# A nanobody against a Par3/HAL N-terminal domain-containing protein

The starting design is a 122-residue nanobody set against a Par3/HAL N-terminal domain-containing protein from Pelagomonadales, possibly a single domain of it. All structures here are computed, and each effect on binding is inferred from a model's assessment of the interface rather than measured.

Target: MLDVVVRDKCIKVSCGAATQRVKWLGHVGIARYDDKTYQGWKQLGVPTKITKADGVELDPGAVVREVLNDGDTVYVSHSLEPQDAERQD

Starting nanobody: QVQLVETGGGLVQAGGSLRLSCAASGNTFGIVAMGWYRQAPGKQRELVAAIIPGDVLVYADSVQGRFTISRDNAKNAVYLQMNSLTPEDTAVYFCNAVRLLNLRRHEFEDYWGQGTQVTVSS

Numbering runs sequentially along each chain, not by an antibody scheme. All three binding loops, CDR1 to CDR3, meet the target's Trp41. CDR2 also covers helical His27, while CDR3 spans Lys42 and reaches the loop carrying Leu80. The nanobody's framework lies against target Thr37, Tyr38 and Gln39. Each mutant is compared with the parent sequence, the best design up to that point.

## The His27 helix and the Lys42 flank

The first mutant changes Val56 to Tyr and Tyr59 to Asp in CDR2. The valine rests on target His27, and the tyrosine grazes Arg32 and Tyr38. There is reason to expect that the pair strengthens binding, and it is carried forward. Tyr56 covers both Trp24 and His27 of the target, while Asp59 remains peripheral. A ring plausibly suits this aromatic patch, though neither substitution is tested alone.

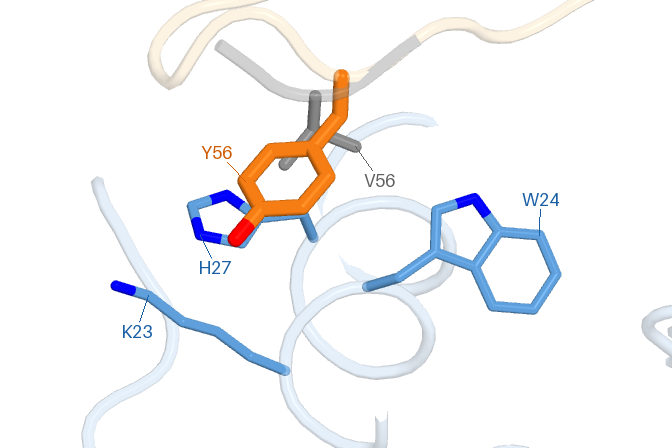
Val56 to Tyr beside Lys23, Trp24 and His27, with the old side chain gray, the new one orange and target residues blue. Throughout, dashed lines are the polar contacts of just the one model drawn; the text goes by what most predictions agree on, which may be fewer bonds.

Val98 to Ile and Asp110 to Glu enlarge two CDR3 residues, the first touching target Trp41 and Lys42, the second forming a salt bridge with Lys42. Predicted affinity goes down, so the parent stays. The bridge survives, but Ile98 shifts toward target Gln39, which loses its hydrogen bonds from nanobody Tyr37 and Asn96. The extra bulk may disturb this polar corner.

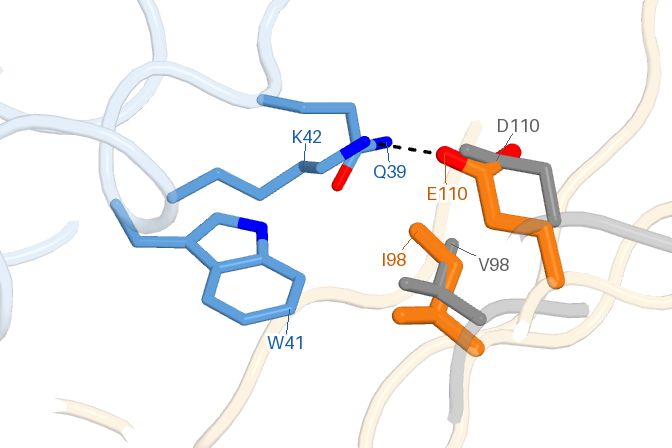
Val98 to Ile and Asp110 to Glu near target Gln39, Trp41 and Lys42.

Val98 to Ser comes with His106 to Asn. The histidine hydrogen-bonds to the target backbone at Lys42 and Glu81 and touches Gln43, Leu80 and Gln83. This mutant is predicted to grip far more loosely and is set aside. Ser98 keeps only Trp41 and Asn106 only Leu80, suggesting that the smaller side chains cannot span the site.

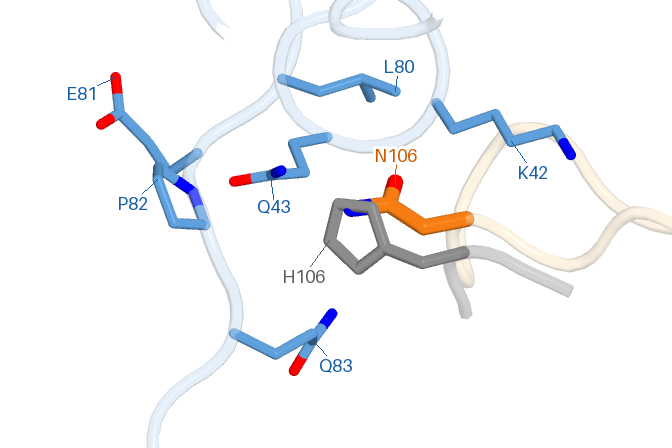
His106 to Asn among target Lys42, Gln43, Leu80, Glu81 and Gln83.

## Around Trp41 and Tyr38

Val32 to Ile alters a CDR1 contact with target Trp41, and Leu57 to Pro replaces a residue that skims Trp24. Binding is expected to be stronger, and this becomes the parent sequence. Ile32 stays on Trp41, Pro57 makes no lasting contact, and nanobody Ile52 moves from Trp41 onto Val28 and Ala31. Fuller packing or a stiffer CDR2 could be responsible.

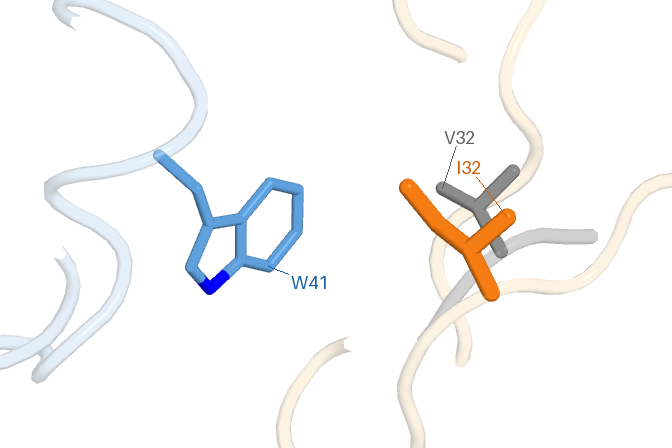
Val32 to Ile against target Trp41.

The next mutant combines Ile32 to Val, Asp59 to Glu, Arg105 to Ile and Phe108 to Tyr. Ile32 touches target Trp41, Phe108 touches Trp41 and Lys42, Asp59 brushes Tyr38, and Arg105 has no steady partner. Computed affinity falls sharply, and the parent is retained. The replacements keep those same contacts, which explains little, although nanobody Ile52 leaves Val28 and Leu103 leaves Leu80.

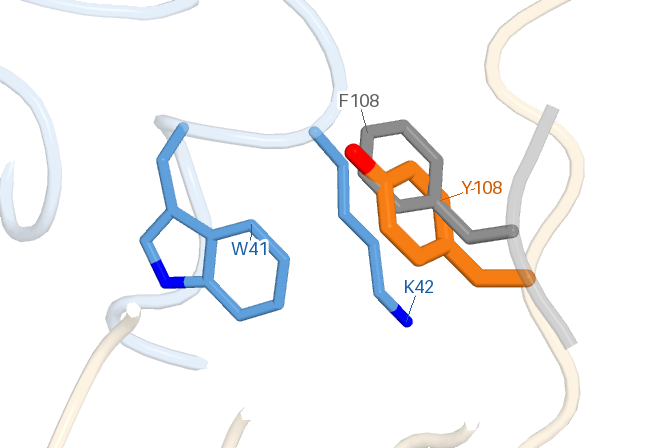
Phe108 to Tyr beside target Trp41 and Lys42.

Val58 to Ala trims a residue lying on target Tyr38, while Phe108 to Trp enlarges the ring on Trp41 and Lys42. The modelled grip is looser, and the mutant is not kept. Ala58 still meets Tyr38, and nanobody Asp59 gains a backbone hydrogen bond there. However, Trp108 touches only Lys42, and His106 loses its bond to the Gln43 backbone, losses that may outweigh the gain.

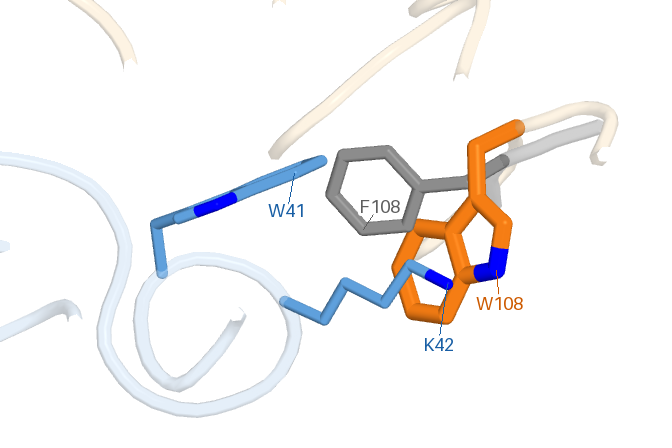
Phe108 to Trp next to target Trp41 and Lys42.

## CDR3 and the Leu80 loop

Val58 to Ala and Phe108 to Trp return, joined by Gly30 to Asn and His106 to Arg. Gly30 makes no steady contact, while His106 in this parent touches target Gln43 and Leu80. There is reason to expect stronger binding, and all four substitutions enter the parent sequence. Arg106 hydrogen-bonds to the backbone of Lys42, Gln43 and Glu81 and lies along Leu80 and Gln83. Only positions 30 and 106 distinguish this mutant from the preceding one. Since Asn30 stays clear of the target, the likelier cause is arginine, whose long side chain offers hydrogen bonds to backbone carbonyls.

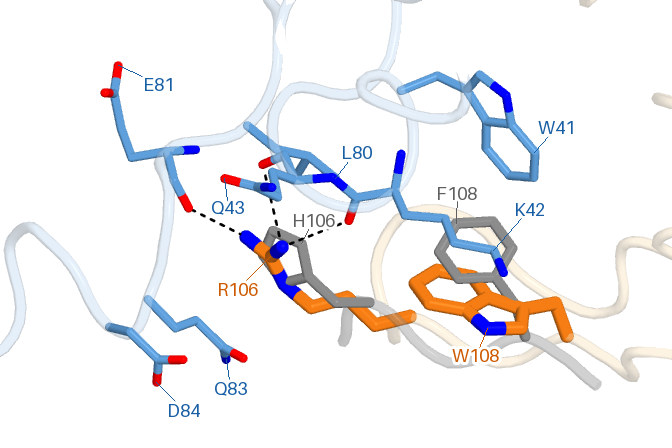
His106 to Arg and Phe108 to Trp among target Trp41, Lys42, Gln43, Leu80, Glu81 and Gln83.

Tyr56 to Lys replaces the ring on target Trp24 and His27, and Leu103 to Thr shortens a residue on Gly45 and Leu80. Predicted affinity drops steeply, leaving the parent in place. The model cannot place this mutant reliably, so its contacts are unknown. Losing nonpolar surface at both ends of the interface is one possible cause.

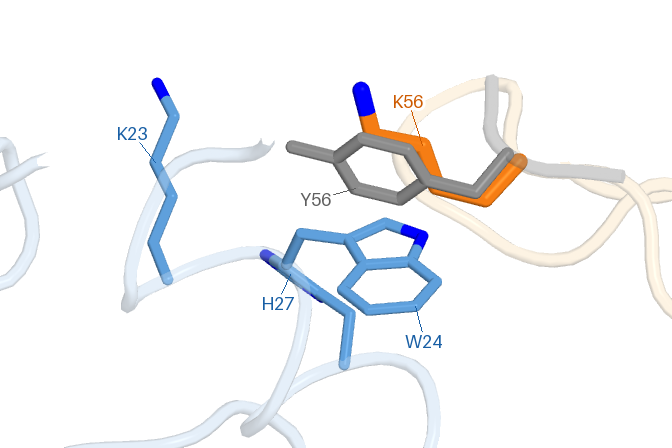
Tyr56 to Lys near target Lys23, Trp24 and His27.

Leu103 to Tyr changes that same contact with target Gly45 and Leu80, alongside Arg104 to Ser at a position that grazes Leu80. The nanobody is predicted to hold far more loosely, and both are dropped. Tyr103 trades Leu80 for Val46, and Arg106 loses its bond to the Lys42 backbone. The ring may displace CDR3.

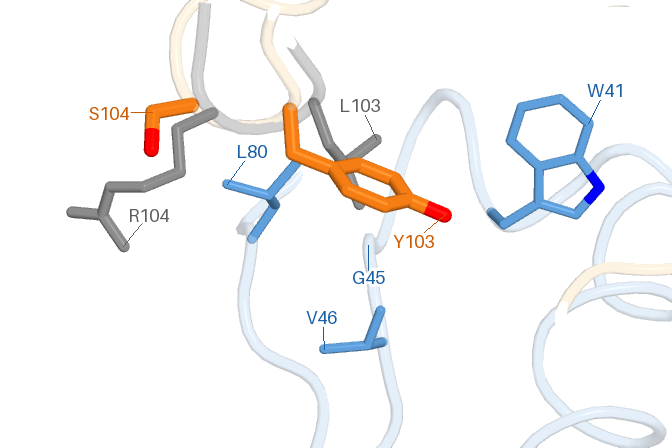
Leu103 to Tyr and Arg104 to Ser near target Trp41, Gly45, Val46 and Leu80.

## CDR2 and the Trp24 face

Ala58 to Lys lengthens a residue on target Tyr38, and Trp108 to Tyr changes the ring on Lys42. Much weaker binding is expected, so neither is adopted. Lys58 reaches Trp24 and Val28, while Tyr108 adds Trp41 and a bond to the Lys42 backbone. Yet nanobody Leu47 and Ala50 lose contacts along the target's Lys36–Tyr38 loop, perhaps because the lysine wedges the surfaces apart.

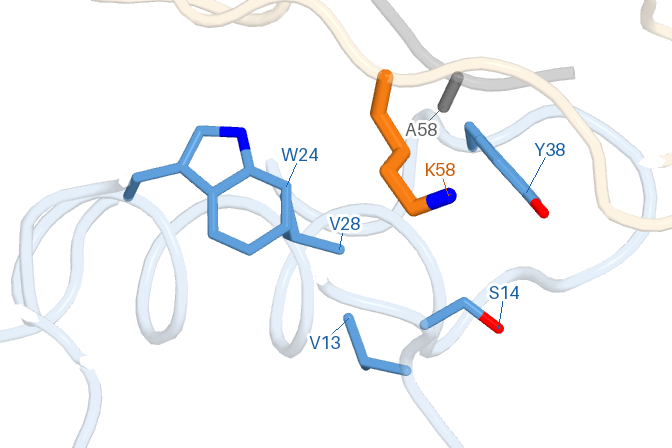
Ala58 to Lys among target Trp24, Val28 and Tyr38.

Ile32 to Phe, Ile52 to Arg, Tyr56 to Asn and Arg104 to Tyr come together. Ile32 meets target Trp41, Ile52 covers His27, Val28 and Ala31, Tyr56 covers Trp24 and His27, and Arg104 skims Leu80. Computed affinity falls a long way, and the parent stands. No dependable arrangement emerges, though charged and polar groups seem poorly matched to this largely nonpolar helix face.

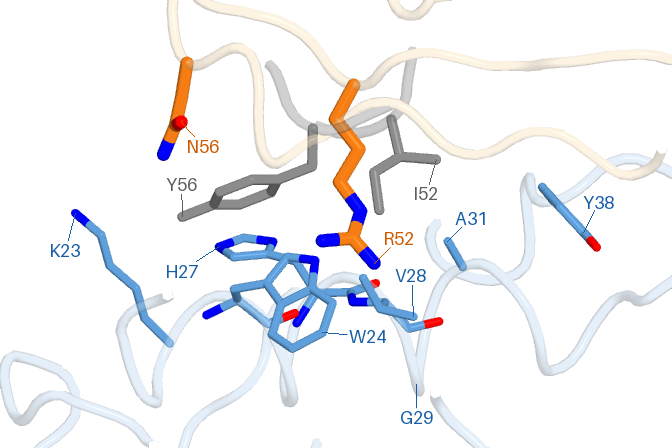
Ile52 to Arg and Tyr56 to Asn, laid onto the parent's pose, by target Trp24, His27, Val28 and Ala31.

Tyr56 to Arg again alters the contact with target Trp24 and His27, while Asn96 to Asp changes a hydrogen-bond partner of Gln39. The predicted grip is far looser, and the mutant is discarded. Asp96 keeps the bond. Arg56 reaches Val28 and the Ser14 backbone but leaves His27, as does nanobody Ile52. Uncovering His27 may be costly, as may the new charge at 96.

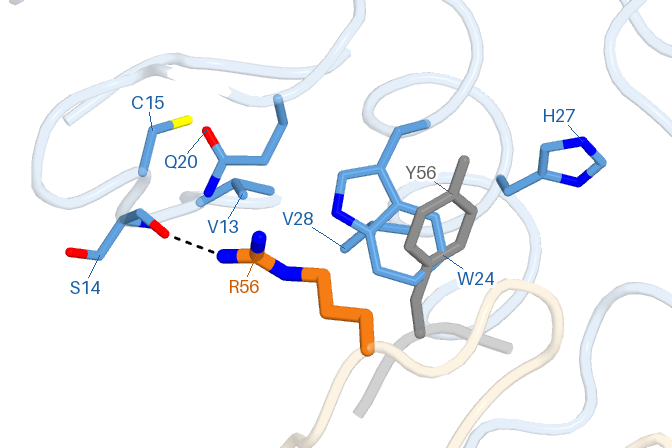
Tyr56 to Arg near target Ser14, Trp24, His27 and Val28.

## Across the Trp41 core and its edges

Ala33 to Leu enlarges a residue against target Trp41, and Arg106 to Leu replaces the side chain bonded to the backbone of Lys42, Gln43 and Glu81. There is reason to expect much weaker binding, and the parent remains. The binding mode is uncertain, but a leucine side chain cannot make those hydrogen bonds, and Leu33 may crowd Trp41.

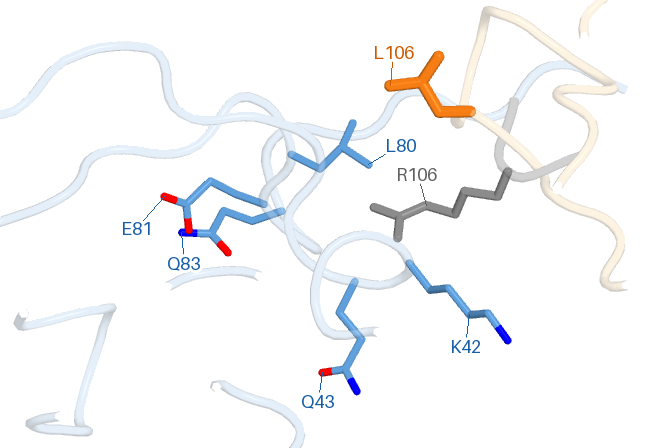
Arg106 to Leu beside target Lys42, Gln43, Leu80 and Glu81.

Ile32 to Val and Tyr56 to Val restore starting residues at the contacts with target Trp41 and with Trp24 and His27. Modelled affinity declines sharply, and the reversions are not kept. Val32 still touches Trp41, but Val56 reaches only Trp24, and nanobody Ile52 also loses His27. This again suggests that covering His27 matters.

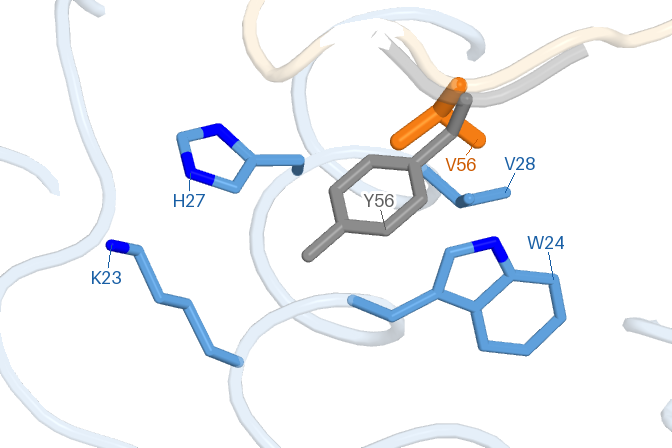
Tyr56 to Val near target Trp24, His27 and Val28.

Ile32 to Leu and Ala58 to Val alter contacts with target Trp41 and Tyr38, respectively. The mutant is predicted to hold much less tightly and goes no further. Leu32 leaves Trp41, Val58 moves to Val28, and nanobody Leu47 and Ala50 lose contacts along the Lys36–Tyr38 loop. Earlier parents accommodate Val58, so leucine's different branching or the changed surroundings may be responsible.

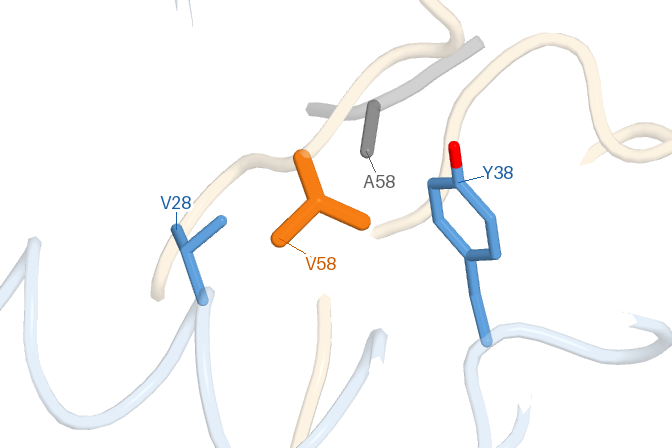
Ala58 to Val by target Val28 and Tyr38.

Pro53 to Ile, Val98 to Asp, Trp108 to Gln and Asp110 to Trp replace residues that together enclose target Trp41 and Lys42. Binding is expected to be far weaker, and the parent is unchanged. The complex cannot be modelled with confidence. Putting a charge beside Trp41 and removing the salt-bridging Asp110 are both plausible liabilities.

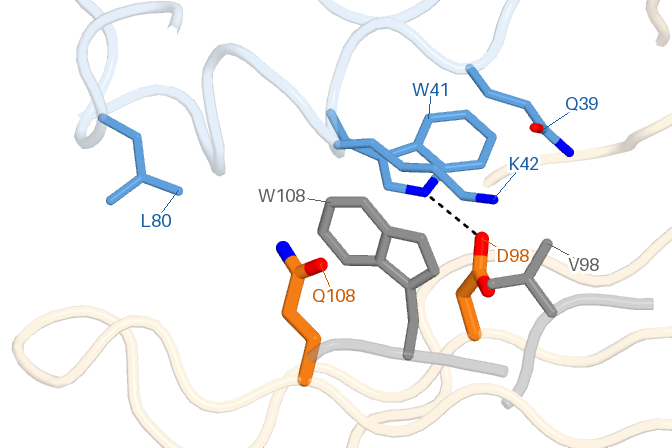
Val98 to Asp and Trp108 to Gln near target Gln39, Trp41 and Lys42.

Tyr56 to Val accompanies Asp59 to Tyr, Asn102 to Ser and Arg106 to Gly. Tyr56 covers target Trp24 and His27, Asp59 bonds to Tyr38, Asn102 has no regular partner, and Arg106 links the Lys42 and Leu80 regions. Predicted affinity drops greatly, and the set is rejected. The model settles on no trustworthy placement, possibly because both edges of the interface lose large side chains.

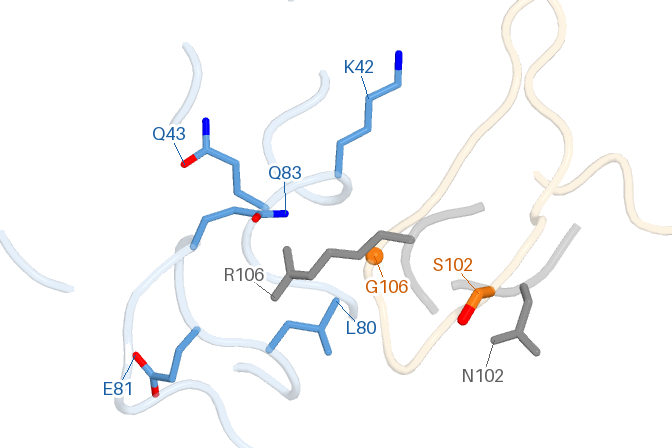
Arg106 to Gly and Asn102 to Ser, with target Lys42, Gln43, Leu80 and Glu81.

Ile32 to Phe and Trp108 to Tyr change the residues on target Trp41 and Lys42, respectively. The computed grip is looser, so the parent holds. Both new rings touch Trp41, and Tyr108 keeps Lys42, but nanobody Val98 and Arg106 lose their contacts with that lysine. Extra aromatic contact apparently does not compensate.

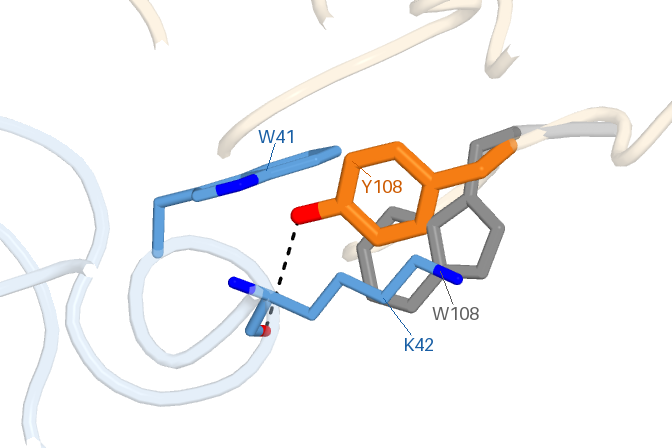
Trp108 to Tyr against target Trp41 and Lys42.

Val98 to Thr adds polarity at the contact with target Trp41 and Lys42, while Leu103 to Tyr enlarges the residue on Gly45 and Leu80. Weaker binding is expected, and neither is retained. Tyr103 keeps Leu80 and hydrogen-bonds to Ser79, but Thr98 leaves Lys42. As in the other Tyr103 mutant, Arg106 loses its bond to the Lys42 backbone, which may account for the decline.

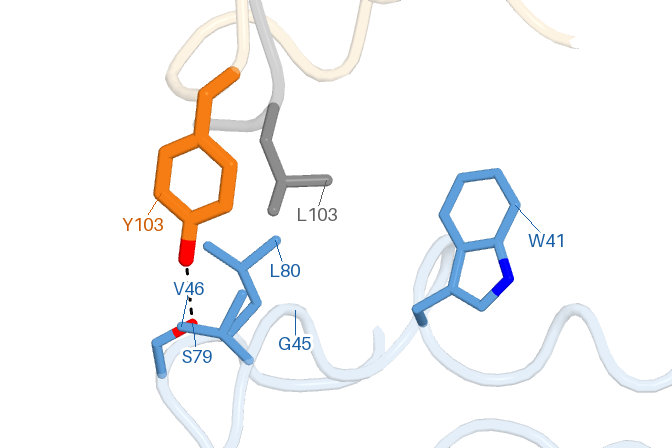
Leu103 to Tyr among target Gly45, Val46, Ser79 and Leu80.

## What the target asks of a binder

The best design is the seventh mutant, carrying Asn30, Ile32, Tyr56, Pro57, Ala58, Asp59, Arg106 and Trp108. Its interface is modelled with confidence, and it is predicted to bind far more strongly than the starting nanobody.

Final nanobody: QVQLVETGGGLVQAGGSLRLSCAASGNTFNIIAMGWYRQAPGKQRELVAAIIPGDYPADADSVQGRFTISRDNAKNAVYLQMNSLTPEDTAVYFCNAVRLLNLRRREWEDYWGQGTQVTVSS

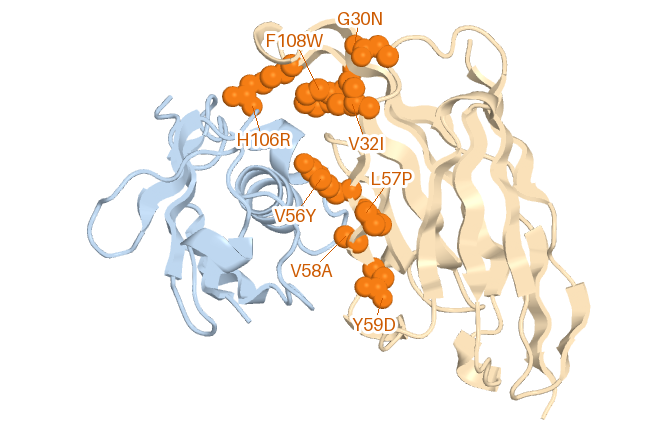
The final complex, with the target pale blue, the nanobody pale orange and side chains that differ from the start as orange spheres.

The predictions favor compact nonpolar residues around target Trp41, supplied by Ile32, Ala33, Pro53 and Val98. On the neighboring helix they favor aliphatic Ile52 against His27, Val28 and Ala31, and aromatic Tyr56 across Trp24 and His27. Nanobody Leu47, Ala50 and Ala58 lie against target Tyr38, and Asn96 hydrogen-bonds to Gln39.

At target Lys42, the favored arrangement is a ring at 108, acidic Asp110 and a long hydrogen-bond donor, Arg106, which also reaches the backbone of Gln43 and Glu81. Leu103 adds nonpolar cover for Leu80.

The predictions disfavor replacing Tyr56 with small or charged residues, shortening Arg106, adding polarity or bulk at 98, and placing lysine at 58 or tyrosine at 103. Because the substitutions come in groups, these preferences remain inferences. New contacts generally fail to help when they come at the expense of those with target His27, Tyr38 or Lys42.